Engineer: A lone histidine stands out in the mostly helical site on this target, a bacterial RelE/ParE family toxin from a type II toxin-antitoxin system.

The target sequence is: MYKLVVTELAHQDLDSIISYIAIQLANPTAASDFLYEVDKCYSYLKSNPEMYSKCNYSRLEKEDYHKAVIKNYILVYKVDESNKTVIVLRFFYGAREYAKLL

The starting minibinder, 67 residues long, is: NRKLTNLERFRIMFNILVEVIKLLKAEGASEESIQRVVNFFERSIEYFGYSEEDAEKLRKIFKGYVQ

In silico complex, binder last:
């Protein structure tokens, strides 16, 4: 089983997403559902970090980044195999937003 | 942007999740919806690197808001 580490930027991304859904969209139930899906994704990554596809942009692919889709958001992560650690890097809205990262 | 301390990051996440719980209660959402937010908070404490003793203190505080 892998350790899971969430970067400060990923925490900030997640905080922003939850605030947007719960407050700006006035849909706290959808925010709750999203958190449930994030929690499930984290569990999958700890068990099998290679189950999700690699990013296909040349810069992201060169860095060995992976992506997981959660609703309309994309979780970007990398795997540090030597330390058995999954590093959650960012959350983005839609495919277009994650192409701008990094 | 300066790197946040673990306490500062906890305070930000804590406030957001408490607000989500308040909004869920205000609209009469299911107990399951509230429990999902609670579960996420409890599991995410591990990612902040708190000791088991400190984590238990944070859990007690958070449960007080869920009641």
């Amino acid at each position: 089983m892998y350790k899971l580490v969430v970067t400060e930027l990923a925490h900030q991304d997640l905080d922003s997403i939850i605030s947007y859904i719960a407050i700006q969209l006035a849909n706290p139930t959808a925010a709750s559902d999203f958190l449930y899906e994030v929690d499930k994704c984290y569990s999958y990554l700890k068990s099998n970090p290679e189950m999700y596809s690699k990013c296909n942009y040349s810069r992201l692919e060169k860095e060995d980044y992976h992506k997981a889709v959660i609703k309309n958001y994309i979780l970007v992560y990398k795997v540090d195999e030597s330390n058995k650690t999954v590093i959650v890097l960012r959350f983005f809205y839609g495919a277009r937003e994650y192409a701008k990262l990094l | 942007n300066r790197k946040l301390t673990n306490l500062e990051r906890f305070r930000i996440m804590f406030n957001i999740l408490v607000e989500v719980i308040k909004l869920l209660k205000a609209e009469g959402a299911s107990e399951e919806s509230i429990q999902r937010v609670v579960n996420f908070f409890e599991r995410s404490i591990e990612y902040f690197g708190y000791s088991e003793e400190d984590a238990e203190k944070l859990r007690k505080i958070f449960k007080g808001y869920v009641q």

How do they fit together?

Analyst: The structures and binding changes here are all computed predictions, not experimental observations. The binder's first helix runs from target E8 and H11, that histidine, to target P28 and T29. Its second helix follows the target helix from S32 to K46 and also reaches the target's strand residues L4 and V6.

Engineer: Take that binder as the parent sequence, to be replaced whenever a design improves on it. Does the R36→K design hold on to the target more tightly?

Analyst: Seemingly not; its predicted grip stays similar. Binder R36, in the second helix, forms a salt bridge with target D33 and rests against target Y36. Lysine, also long and positive, does both. The parent sequence stays as it is.

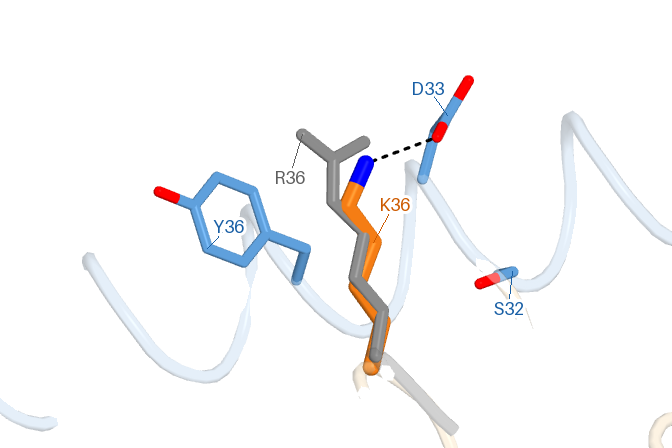
R36→K beside target S32, D33 and Y36, with the old side chain gray, the new one orange and target residues blue. In every panel, a dashed line is a polar contact in that particular model; the discussion ignores those that don't recur across predictions.

Engineer: What is the expected affinity change for F40→L?

Analyst: A large decrease. Binder F40, midway along the second helix, lies against the hydrophobic target residues L14, L35 and V38. With leucine, the binder cannot be placed reliably, so its new contacts are unknown. Hydrophobicity alone appears insufficient here, and the flat ring may matter.

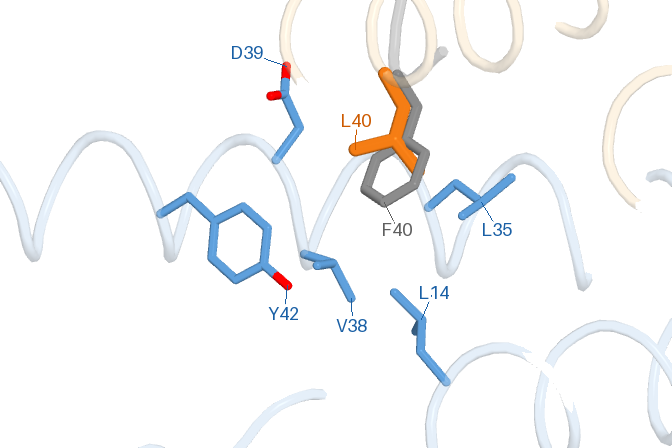
F40→L with target L14, L35, V38, D39 and Y42.

Engineer: Should K3→R be considered a gain-of-binding mutation?

Analyst: No, it is predicted to be neutral. This binder loop position only grazes target E8 with either side chain, so exchanging one positive residue for another changes little.

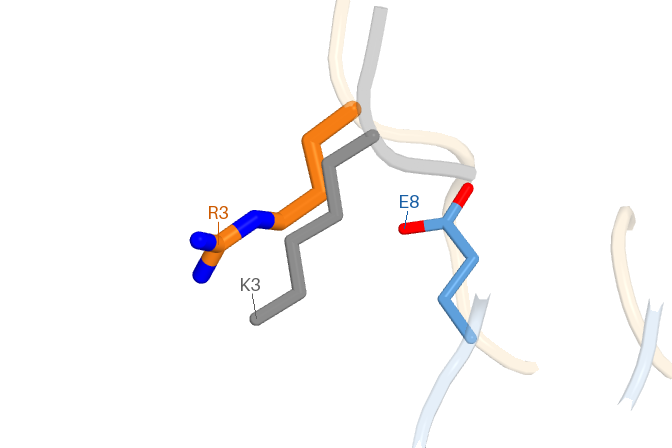
K3→R near target E8.

Engineer: If R9→N is the only difference from the parent sequence, does binding remain the same?

Analyst: Yes, modelled binding is about the same. Binder R9, in the first helix, lies against target E8 and H11 and forms a salt bridge with E8. Asparagine hydrogen-bonds to E8 instead and loses H11. Elsewhere, binder M13, F40 and Y47 pick up target L14, Y42 and K46 respectively, which may compensate.

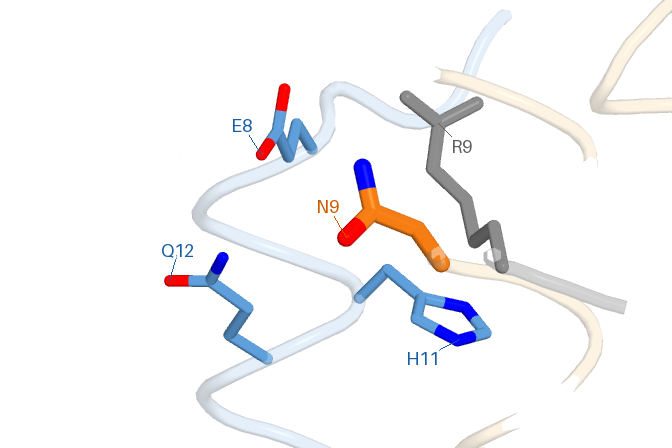
R9→N with target E8, H11 and Q12.

Engineer: Is binding lower or higher after I12→T?

Analyst: Neither; the prediction is essentially unchanged. Both isoleucine and threonine at this first-helix position just brush target D15, probably too lightly for polarity to matter. Binder M13 gains contact with target H11, and binder F40 with target Y42, without evident benefit.

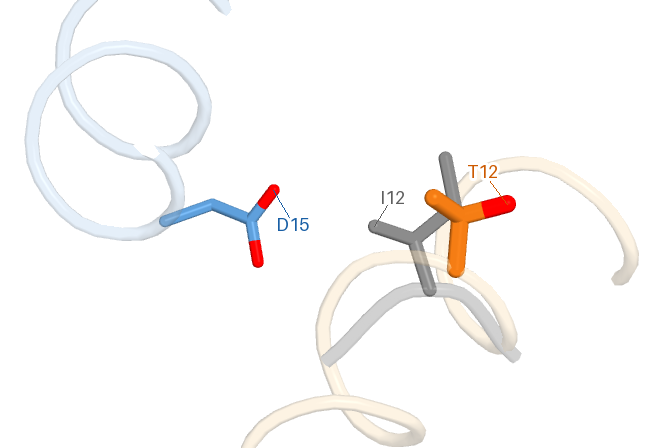
I12→T near target D15.

Engineer: Does the R36→Y design grip the target more tightly?

Analyst: Seemingly not; its computed hold is similar. Tyrosine keeps the contact with target Y36 but gives up the salt bridge to target D33. Binder M13, I16 and F40 gain contacts with target H11, S19 and Y42 respectively. Either these offset the loss or the bridge contributes little.

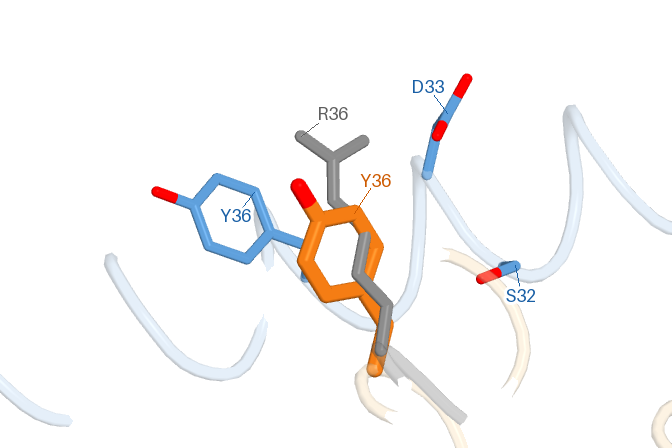
R36→Y with target S32, D33 and Y36.

Engineer: What affinity change is expected for V37→D?

Analyst: A large decrease. Binder V37, in the second helix, sits against target S32 and L35, and the aspartate design has no dependable bound arrangement. A likely cause is the cost of stripping water from a charged group to place it beside a leucine.

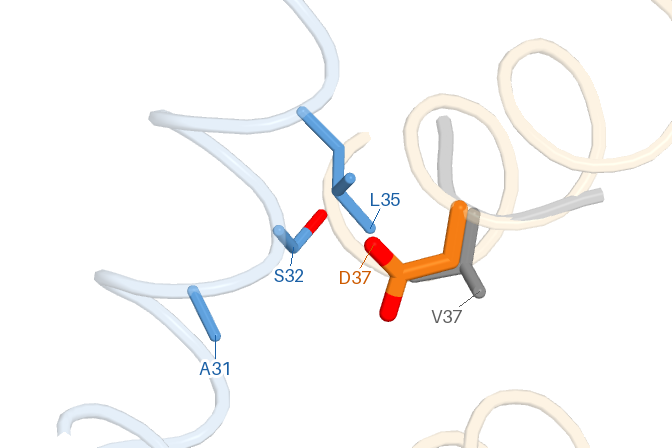
V37→D laid onto the parent's pose, with target A31, S32 and L35.

Engineer: Does F40→H count as a gain-of-binding mutation?

Analyst: Yes, it gains predicted binding. Histidine keeps the contact with target L35, leaves target L14 and V38, and both touches and hydrogen-bonds to target D39. Binder R43 trades its salt bridge with D39 for a hydrogen bond to target S43, while binder L23 loses target A22. Taken with the leucine result, this suggests the position suits a flat ring, especially one with a polar edge. F40→H joins the parent sequence.

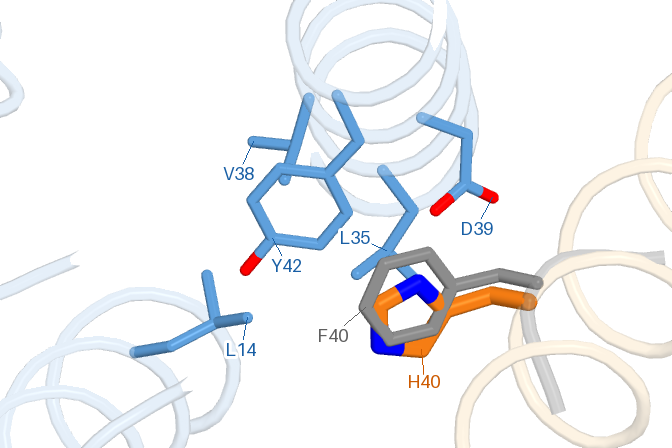
F40→H with target L14, L35, V38, D39 and Y42.

Engineer: With F48→H as the only difference from this new parent sequence, does binding stay the same?

Analyst: No, it is predicted to decrease. Binder F48, at the end of the second helix, rests on target H11, and histidine does too. The contacts do not explain the loss, though a larger, less polar ring may cover H11 better.

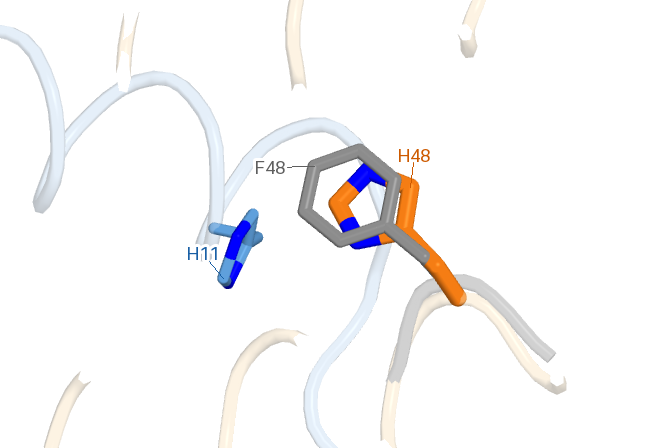
F48→H beside target H11, with the old binder laid onto the new pose.

Engineer: Is binding lower or higher after L23→M?

Analyst: Lower, in the prediction. Binder L23, in the first helix, lies against target P28. Methionine keeps that and reaches target A22, while binder I16 and V20 gain target S19 and P28 respectively. The added contacts do not account for the decline; perhaps the more flexible methionine costs more to hold in place.

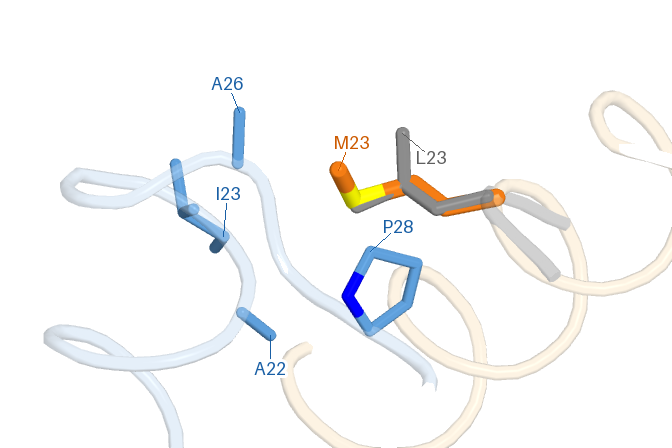
L23→M with target A22, I23, A26 and P28.

Engineer: Does the L23→A design hold on more tightly?

Analyst: Seemingly not; its modelled grip loosens. Alanine still touches target P28, and binder R9 gains target H11, but a methyl group offers much less surface than leucine. Since methionine also falls short, both size and branched shape probably count. Leucine stays.

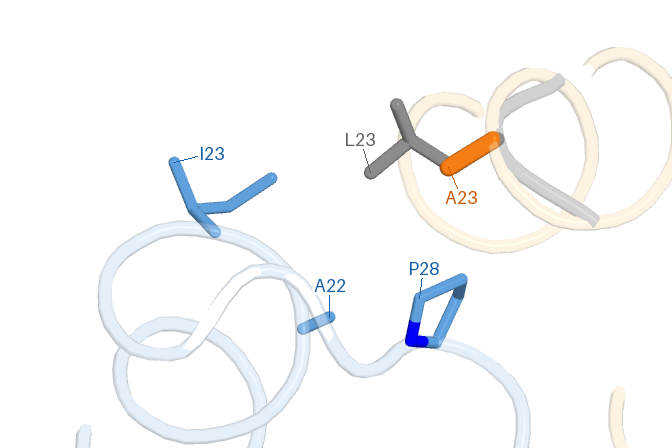
L23→A with target A22, I23 and P28.

Engineer: What is the expected affinity change for R9→H?

Analyst: A decrease. In the current parent sequence, binder R9 lies against target E8. Histidine contacts target H11 and Q12 instead. A shorter, mostly uncharged side chain may be a poorer partner for that acidic spot, although asparagine is tolerated in the starting binder.

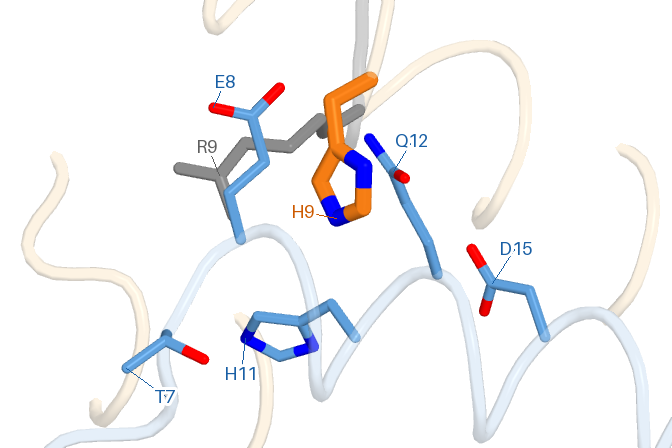
R9→H with target T7, E8, H11, Q12 and D15.

Engineer: Should M13→S be considered a gain-of-binding mutation?

Analyst: No, it loses computed binding. Binder M13, in the first helix, only skims target D15, whereas serine hydrogen-bonds to it. That bond must compete with water, and it may not repay the loss of methionine's nonpolar bulk.

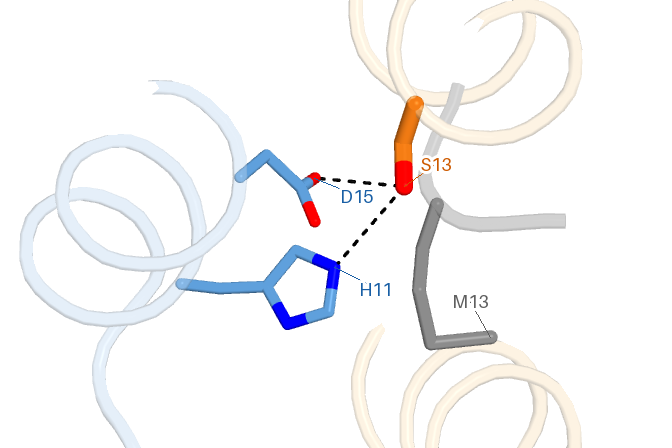
M13→S near target H11 and D15.

Engineer: If R9→K is the sole change to the parent sequence, does binding remain the same?

Analyst: No, it is expected to fall. Lysine keeps the contact with target E8 and adds a salt bridge to it. Binder M13 gains target D15, but binder R43 loses target D39. Positive charge alone seems insufficient, and these contacts offer no single explanation for all the position 9 results.

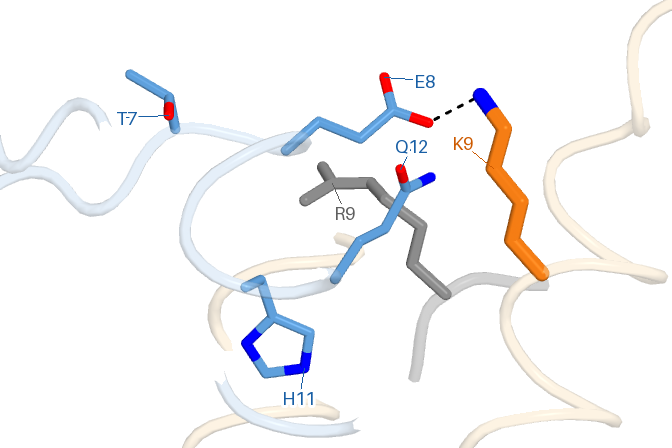
R9→K with target T7, E8, H11 and Q12.

Engineer: Is binding lower or higher after Y50→I?

Analyst: Higher, by the prediction. Binder position 50 is in the loop after the second helix, and neither residue keeps a consistent contact with the target. Binder L23 regains target A22, while binder V37 loses target L35. The effect is presumably indirect, perhaps through how the binder's helices settle. Y50→I joins F40→H in the parent sequence.

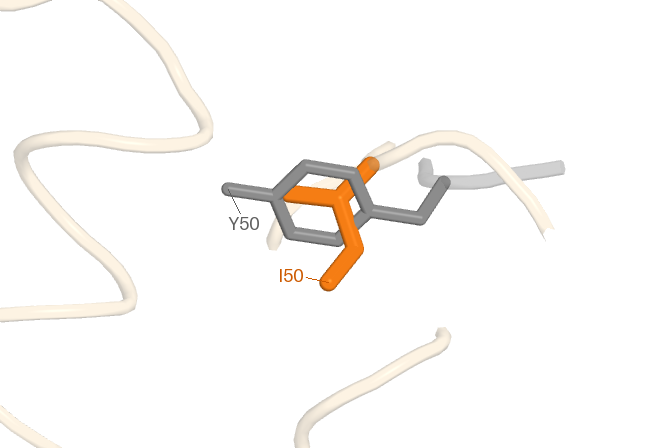
Y50→I, with no target residue close enough to be drawn.

Engineer: Does the Y47→V design hold the target more tightly?

Analyst: Seemingly not; its predicted grip weakens. Binder Y47 reaches from the second helix to target L4, V6 and Y42. Valine meets target E8 and H11 instead, and the binder shifts. Binder I16 exchanges target D15 and I18 for S19, binder L23 loses target A22, and binder M13 and E19 gain target D15 and I23 respectively. The large ring probably helps fix the binder's position.

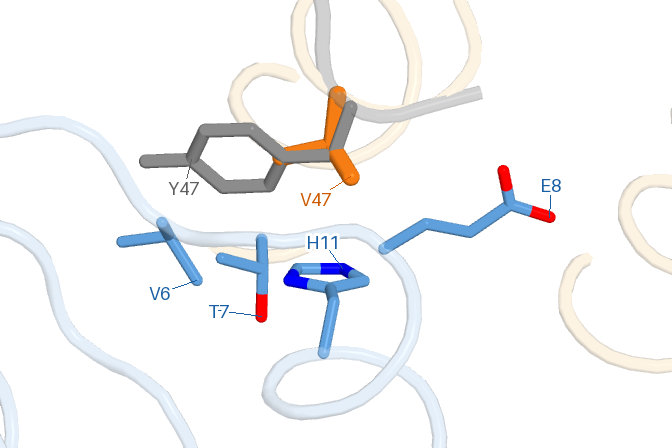
Y47→V with target V6, T7, E8 and H11, the old binder laid onto the new pose.

Engineer: What change in affinity is expected from E46→V?

Analyst: None to speak of. Binder E46, in the second helix, forms a salt bridge with target K46, while valine has no lasting target contact. Binder R43 gains a hydrogen bond to the backbone of target D39. That may compensate, or the bridge may be worth little. The parent sequence keeps glutamate.

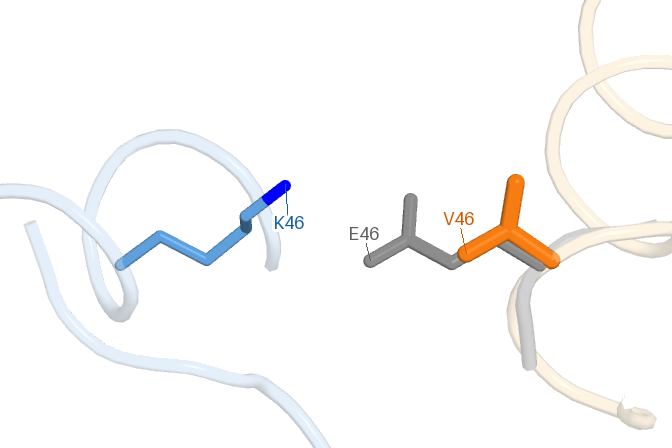
E46→V near target K46.

Engineer: Is L4→I in the binder a gain-of-binding mutation?

Analyst: No, its modelled effect is neutral. In this parent sequence, the loop residue L4 makes only glancing contact with target E8. Isoleucine does likewise, so the change in branching has little to act on.

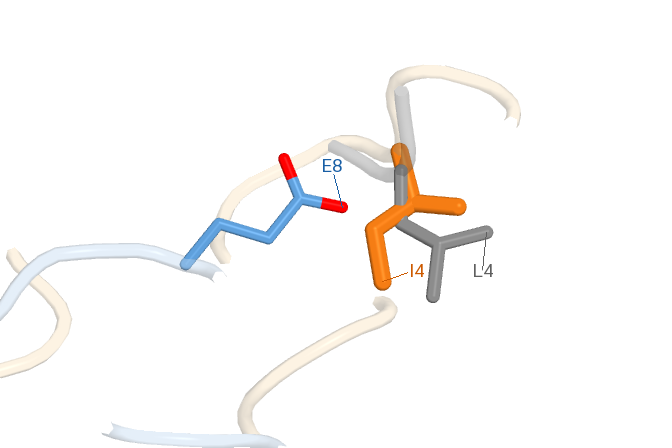
Binder L4→I near target E8.

Engineer: Which design is best overall?

Analyst: The one carrying F40→H/Y50→I. It is predicted to bind far better than the starting binder, and its interface is modelled with confidence.

Its sequence is: NRKLTNLERFRIMFNILVEVIKLLKAEGASEESIQRVVNHFERSIEYFGISEEDAEKLRKIFKGYVQ

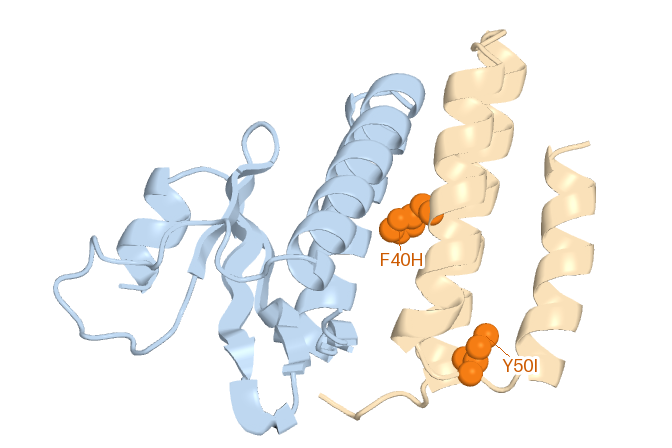
The whole final complex, with the target pale blue, the binder pale orange and the side chains of F40→H/Y50→I as orange spheres.

Engineer: So what does this target want from a binder?

Analyst: The predictions favor a row of rings on the binder's second helix: histidine at 40 to meet target L35 and hydrogen-bond to target D39, tyrosine at 47 to reach target L4, V6 and Y42, and phenylalanine at 48 against target H11. They also favor nonpolar valine at binder 37 near target S32, and isoleucine over tyrosine at binder 50, away from the interface. On the first helix, they prefer leucine at 23 against target P28, methionine at 13 and, once binder H40 is present, arginine at 9 beside target E8.

The largest predicted losses come from aspartate at binder 37 and leucine at binder 40, so those are the first things to avoid, followed by smaller side chains at binder 13, 23 or 47. Binder positions 3, 4 and 12 tolerate the mutations tried, and the salt bridges from binder 36 and 46 each appear dispensable. An added hydrogen bond or salt bridge does not by itself improve predicted binding; the shape of the side chain seems to matter as well.